# Mutating a minibinder against a polyketide cyclase/dehydrase/lipid transport protein

The target is a polyketide cyclase/dehydrase/lipid transport protein.

Target sequence: METVEKSCEVNVPVNTAYNQWTQFEDFPKFMEGVKEVRQLDDTHLHWHAEIAGKDKEWDAQITEQIPDKRIAWRSTSGAPNGGVVTFHRIDDNTTRIMLQMDYEPEGVVENVGNAMGVFTRRVEGDLERFKEFIESRGQETGAWRGQVNQPGSIQQPRT

Starting binder sequence: SEKEVEEVLKELDKMSEKFFESMEKYAEENKDMDPKELKKKLTMDFMRFLMMKIQLFIQFVFN

Here is the predicted structure of the unmutated complex.
């Protein structure tokens, strides 16, 4: 069993982050390859995607759902996998979101192991690219070049 | 099969490029938005995109 774990801090209250994450049927709106995500009942989801000319459908079950804290799932068809997203309050307006996903590489030929390494590096690159983008918009340089009176600095008399 | 995996990786890369292009376009179109609210939206969209990208890789490579 292999795992992927990624985290990010967002400037939202924990209940807002949780509520946005549970809107599964909205996924096709921002993922062109995802055709449909349908919630079949309180705990069952159906996914339909088309990528690289291949069409796949699979089901998943929500195994834990704790408001404002945790959502866990496991596939019930398709490739065995599961994951958990956890929401950690940092302060009233900041939440750390941690995503951990697992999968079974069992029955996979050796060349897929190389693909996993390539994929992992690409995910890390996406995370770095996003972090740079978002941080550049919230960072100010030189804002605190505050004037510290240094001992030994000459106070200039006025003319 | 190796060729199929490479095609999946290429398509996932294209999805990432489209995501970042949309994100940059949204940020430009909303330059006057409260920076805090903009950061909130973009971070949430990215984290959901990342989870989906991983899910798609798993399902199209291991299924």
């Amino acid at each position: 069993m292999e795992t992927v774990e990624k985290s990010c801090e967002v400037n939202v209250p924990v209940n807002t982050a949780y509520n946005q994450w549970t809107q599964f049927e909205d996924f096709p709106k921002f993922m062109e390859g995802v055709k449909e995500v349908r919630q079949l009942d309180d705990t069952h989801l159906h996914w339909h995607a088309e990528i690289a000319g291949k069409d796949k459908e699979w089901d998943a079950q929500i195994t834990e759902q704790i408001p404002d804290k945790r959502i866990a799932w496991r596939s019930t068809s398709g490739a065995p996998n599961g994951g958990v997203v956890t929401f950690h309050r940092i302060d009233d307006n900041t939440t750390r979101i941690m995503l951990q996903m697992d999968y079974e590489p069992e029955g996979v030929v050796e060349n897929v192991g190389n693909a996993m390494g390539v994929f992992t590096r690409r995910v890390e690159g996406d995370l770095e690219r996003f972090k740079e983008f978002i941080e550049s918009r919230g960072q100010e340089t030189g804002a605190w070049r505050g004037q510290v009176n240094q001992p030994g600095s000459i106070q200039q008399p006025r003319t | 099969s190796e060729k199929e995996v490479e095609e999946v990786l290429k398509e996932l890369d294209k999805m990432s490029e489209k995501f970042f292009e949309s994100m940059e376009k949204y940020a430009e179109e909303n330059k006057d938005m409260d920076p805090k609210e903009l950061k909130k939206k973009l971070t949430m969209d990215f984290m959901r995109f990342l989870m989906m990208k991983i899910q798609l890789f798993i399902q199209f490579v291991f299924n």

All structures and binding outcomes here are computed predictions, not measurements.

## Alanine in place of Phe60

The first candidate puts alanine in place of the binder's Phe60, which lies against the target's Ala49, Glu50, Ile51, Lys54 and Lys56. The mutation is predicted to be neutral. Alanine reaches only Ile51, so the ring's broad contact appears dispensable. The starting sequence remains the working design.

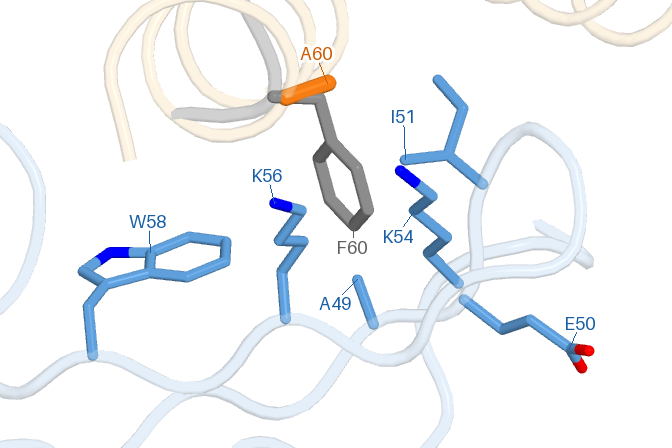
Alanine (orange) in place of the binder's Phe60 (gray), with target residues including Ile51, Lys54 and Trp58 in blue. Here and below, any dashes link polar atoms that lie close in one sampled model; some don't hold up in repeat predictions, and the text doesn't count them.

## Tyrosine in place of Lys18, isoleucine in place of Leu42

Lys18, in the binder's first helix, forms a salt bridge with target Glu32; Leu42, in the second, touches target Ile134. Together, tyrosine and isoleucine are predicted to be neutral. Tyrosine touches Glu32 without pairing charges, while isoleucine adds target Phe130 and Phe133. The effects may be small or may cancel. Neither mutation is kept.

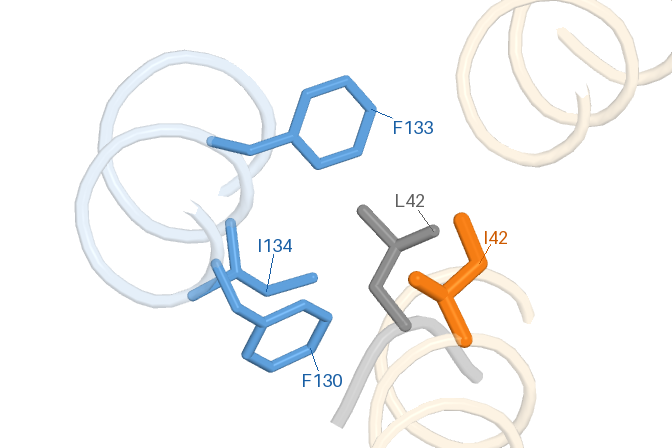
Isoleucine in place of Leu42, beside target Phe130, Phe133 and Ile134.

## Glutamine in place of Asp13

The binder's Asp13, in the first helix, rests against target Arg122 and forms a salt bridge with it. Glutamine here is predicted to be beneficial and enters the working design. It only grazes Arg122, so the contacts do not explain the gain. A salt bridge may not always repay the cost of stripping water from its charges.

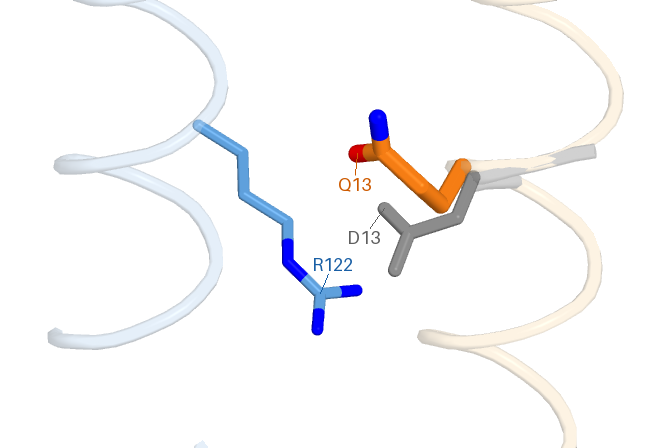
Glutamine in place of Asp13, near target Arg122.

## Phenylalanine in place of Ala27, tyrosine in place of Lys53

Binder Ala27 touches target Phe133 and Arg137, while binder Lys53 lies against target Phe119 and pairs with Asp126. This candidate is predicted to be deleterious and is dropped. Phenylalanine finds no new partners; tyrosine adds target Val123 but gives up the salt bridge. Lost charge pairing or crowding at position 27 could be responsible.

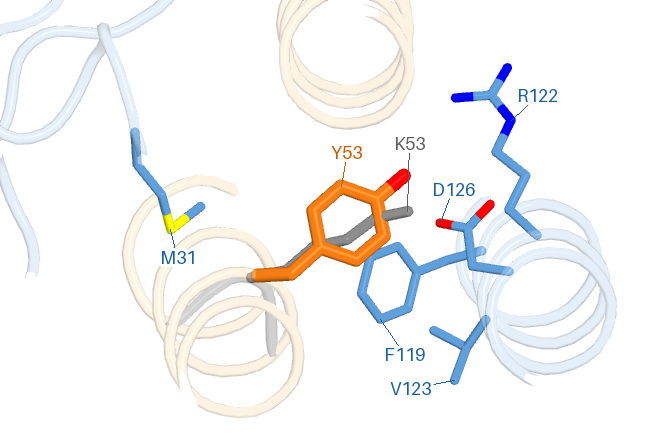
Tyrosine in place of Lys53, with target Phe119, Val123 and Asp126.

## Arginine in place of Lys18, phenylalanine in place of Ile54

Binder Lys18 pairs with target Glu32, and binder Ile54 contacts target Met101 and Phe119. The combination is predicted to be neutral, leaving the working design unchanged. Arginine preserves the salt bridge, and phenylalanine extends to target Asn81 and Tyr103, but this wider reach brings no net gain.

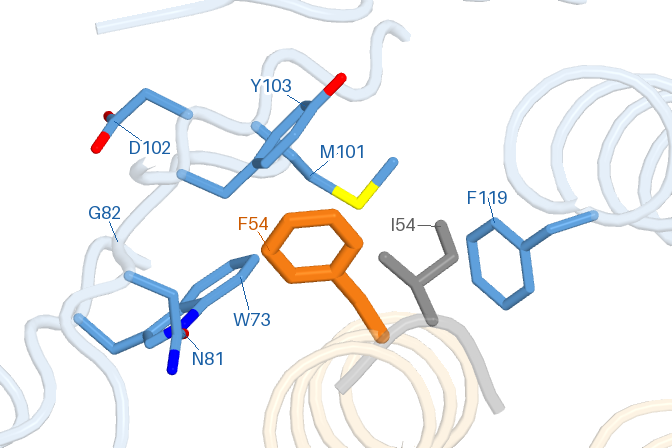
Phenylalanine in place of Ile54, among target Asn81, Met101, Tyr103 and Phe119.

## Threonine in place of Gln13, tryptophan in place of Phe46

The binder's Gln13 brushes target Arg122, and its Phe46 sits against Asp126, Leu127 and Phe130 on a target helix. These mutations are predicted to be strongly deleterious, and both are discarded. Each new residue keeps the old partners. Tryptophan may be too bulky, or β-branched threonine may weaken the binder's helix; the contacts cannot say which.

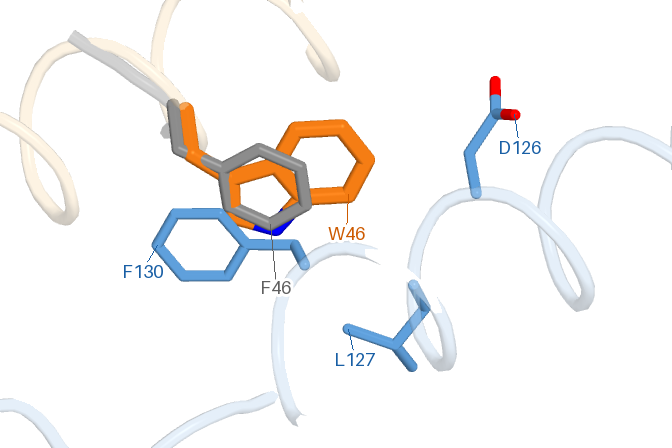
Tryptophan in place of Phe46, against target Asp126, Leu127 and Phe130.

## Lysine in place of Glu24, phenylalanine in place of Ile54

Binder Glu24 touches target Phe133, and binder Ile54 meets target Met101 and Phe119. The pair is predicted to be beneficial, and this candidate becomes the working design. Lysine still touches Phe133, while phenylalanine adds target Trp73 and Asn81, plausibly filling a largely hydrophobic space. Elsewhere, binder Asp45 gains hydrogen bonds to target Thr22. Since Phe54 was neutral alongside Arg18, the gain may come from Lys24 or from the combination.

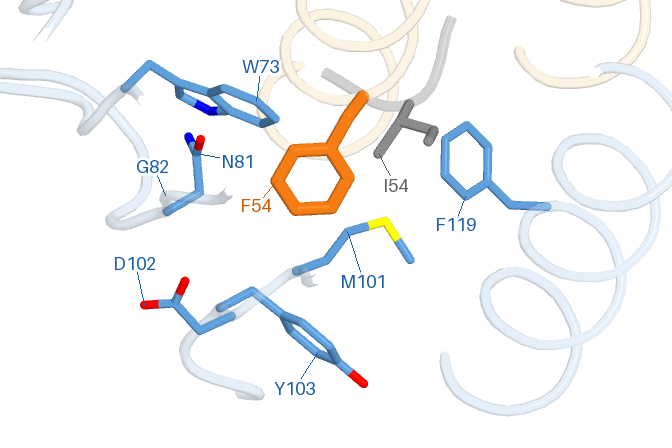
Phenylalanine in place of Ile54, among target Trp73, Asn81, Met101 and Phe119.

## Arginine in place of Lys39, glutamine in place of Phe57

Binder Lys39 touches target Ile134 and sits near the like-charged Arg89. Binder Phe57 covers target Ala115, Met116 and Phe119. The candidate is predicted to be strongly deleterious and is set aside. Arginine retains Ile134; glutamine keeps Met116 and Phe119 and hydrogen-bonds to the Ala115 backbone. A polar amide probably suits this oily patch poorly, though arginine may share the blame.

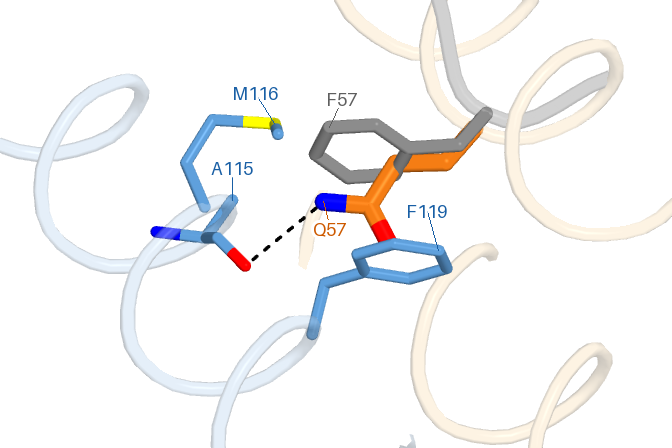
Glutamine in place of Phe57, beside target Ala115, Met116 and Phe119.

## Isoleucine in place of Leu38

Leu38, early in the binder's second helix, makes only glancing contact with target Arg137. Isoleucine is predicted to be deleterious, so leucine stays. The new side chain has no consistent contact with the target. The cost may be indirect, since β-branching could disturb the helix or the binder's own packing.

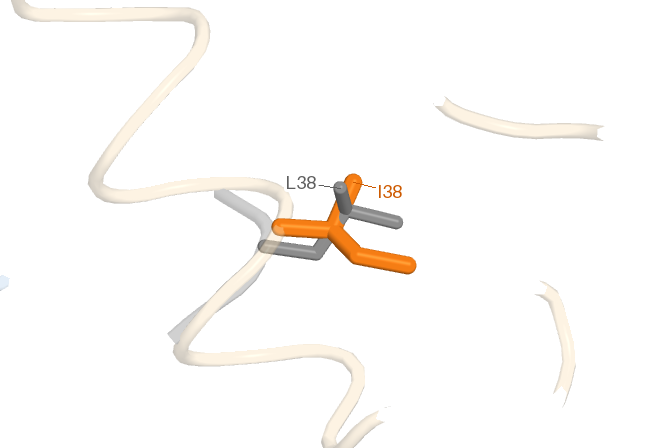
Isoleucine in place of Leu38, with the old binder overlaid on the new pose and no target residue near enough to draw.

## Isoleucine in place of Phe57

This candidate changes only the binder's Phe57, whose ring covers target Ala115, Met116 and Phe119. The mutation is predicted to be deleterious and is not kept. Isoleucine holds Met116 and Phe119 but loses Ala115. Hydrophobicity alone seems insufficient here, and the ring's size and flat shape probably matter.

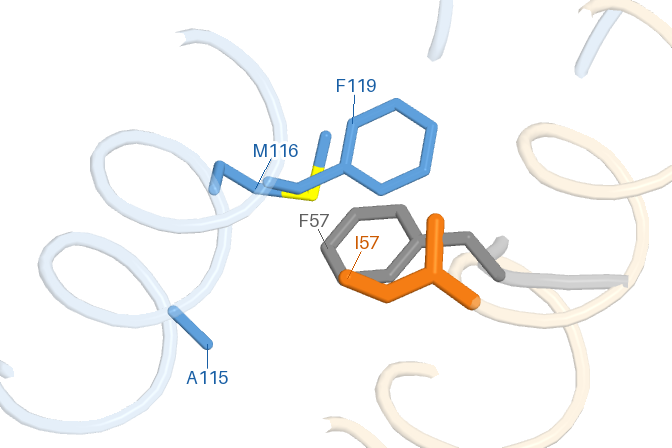
Isoleucine in place of Phe57, beside target Ala115, Met116 and Phe119.

## Glutamine in place of Glu11

Glu11, in the binder's first helix, leans on target Ile51. Swapping in glutamine is predicted to be neutral, and the working design stands. The similarly sized amide keeps that contact, suggesting that the negative charge contributes little.

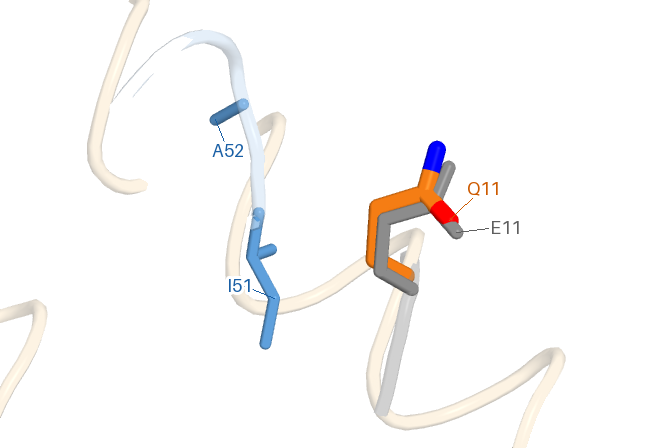
Glutamine in place of Glu11, near target Ile51 and Ala52.

## Asparagine in place of Arg48

The binder's Arg48 contacts target Trp21, Phe24 and Ile71, and hydrogen-bonds to Gln65 and the Thr22 backbone. Asparagine is predicted to be neutral and is not adopted. It touches target Phe24 and Phe27 and makes neither hydrogen bond. Arginine's network apparently adds little overall, perhaps because placing a charge among hydrophobic residues is costly.

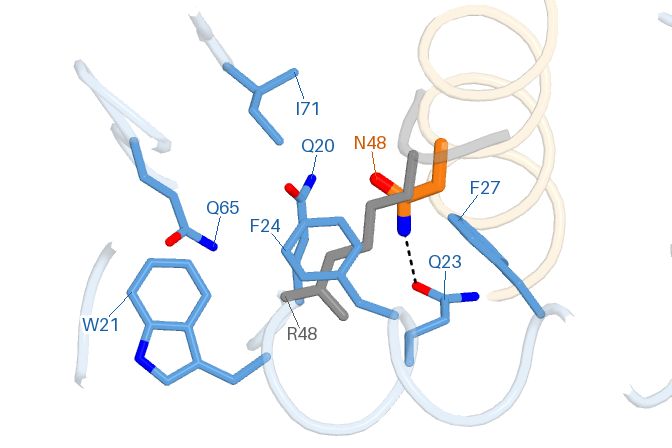
Asparagine in place of Arg48, with target Trp21, Phe24, Phe27 and Gln65.

## Leucine in place of Gln55, tyrosine in place of Phe57

Binder Gln55 hydrogen-bonds to target Trp58 and touches Trp73; binder Phe57 covers target Ala115, Met116 and Phe119. Changing both is predicted to be deleterious, so neither mutation carries forward. Leucine lies against target Trp47 and Trp73 but cannot make the hydrogen bond. Tyrosine keeps the ring's partners and hydrogen-bonds to the Ala115 backbone. Either the lost bond to Trp58 or a hydroxyl in a nonpolar patch could account for the decline.

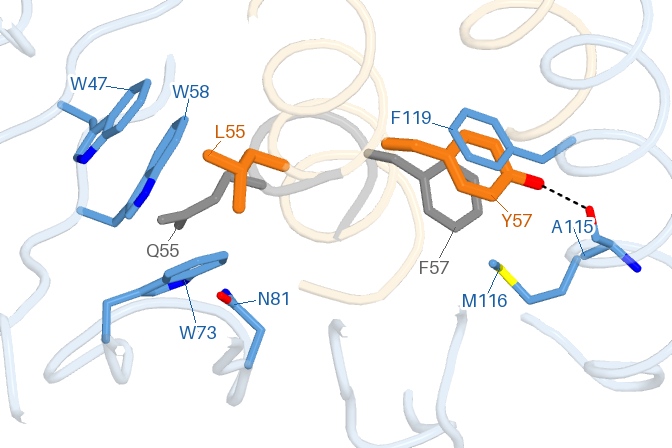
Leucine in place of Gln55 and tyrosine in place of Phe57, with target Trp47, Trp58, Trp73, Ala115 and Phe119.

## Isoleucine in place of Arg48

This candidate replaces binder Arg48, which touches target Trp21, Phe24 and Ile71 and hydrogen-bonds to Thr22 and Gln65. Isoleucine is predicted to be neutral, and arginine remains. The new side chain settles against target Gln20, Trp21, Phe27 and Phe30. With charged, polar and nonpolar residues faring alike, the position looks permissive.

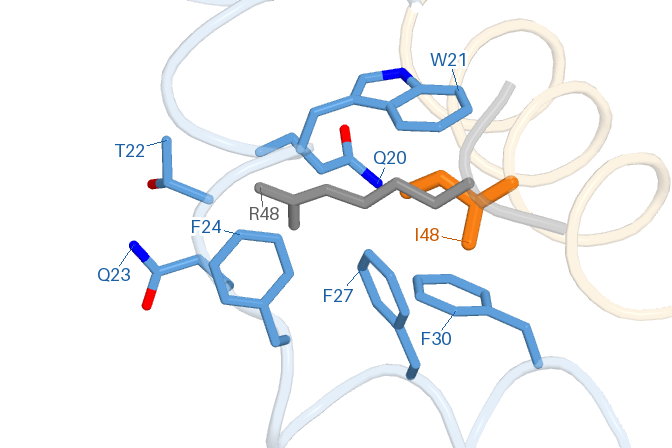
Isoleucine in place of Arg48, with target Gln20, Trp21, Phe27 and Phe30.

## Tyrosine in place of Lys41

The binder's Lys41 runs along target Gln20 and Trp21 and hydrogen-bonds to Thr22. Tyrosine at this position is predicted to be deleterious and is rejected. It merely skims Gln20, suggesting that a rigid ring cannot follow this target loop as flexible lysine does.

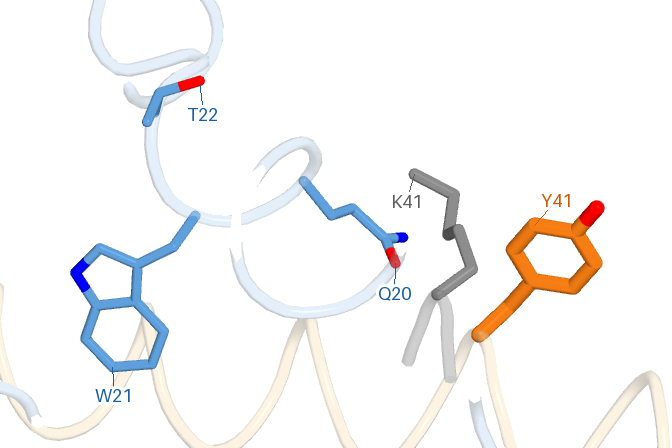
Tyrosine in place of Lys41, near target Gln20, Trp21 and Thr22.

## Tryptophan in place of Phe49, methionine in place of Phe60

Binder Phe49 contacts target Phe27 and Met31, while binder Phe60 spans target Ala49, Glu50, Ile51, Lys54, Lys56 and Trp58. The candidate is predicted to be deleterious, and the working design is retained. Tryptophan trades Phe27 for the charged target Asp126; methionine loses Glu50 and Trp58. Because alanine was tolerated at position 60 in the starting design, tryptophan is the likelier cause, though it is not tested alone.

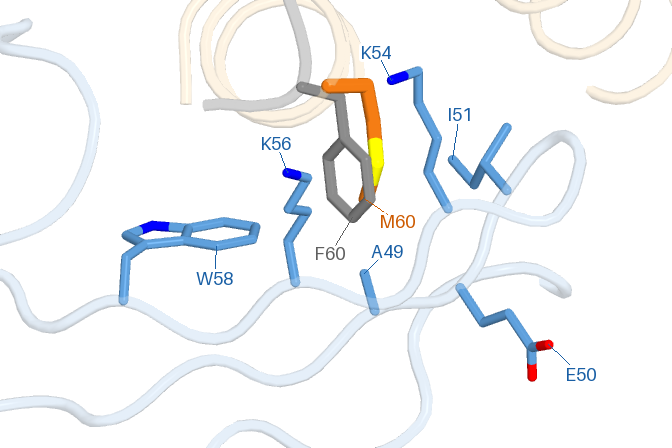
Methionine in place of Phe60, with target Ala49, Ile51, Lys54, Lys56 and Trp58.

## What the predictions favor

The best design carries glutamine in place of Asp13, lysine in place of Glu24 and phenylalanine in place of Ile54. It is predicted to bind far better than the starting design, with a confidently modelled interface.

Final binder sequence: SEKEVEEVLKELQKMSEKFFESMKKYAEENKDMDPKELKKKLTMDFMRFLMMKFQLFIQFVFN

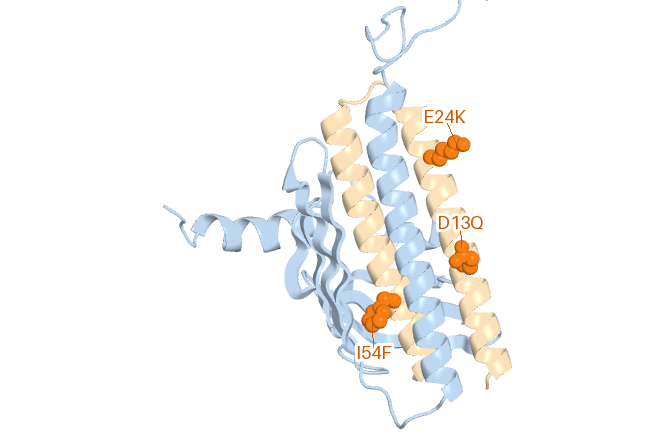
The final complex, with the target in pale blue, the binder in pale orange and the side chains that differ from the start as orange spheres.

The predictions favor a largely hydrophobic second helix in the binder. Phenylalanine at position 57 has the clearest support, facing target Ala115, Met116 and Phe119. Phe54, near target Trp73 and Met101, is favored in company with Lys24. Phe46 and Phe49 are best left unenlarged, although tryptophan is only tested alongside other mutations.

Among polar binder residues, the predictions favor glutamine over aspartate at position 13 and flexible lysine at 41, beside target Thr22. Paired mutations tentatively support keeping Lys53 for target Asp126 and Gln55 for target Trp58. Binder positions 11, 18, 48 and 60 appear more tolerant. The changes to avoid are isoleucine at 38 or 57, tyrosine at 41 and, probably, polar groups at 57.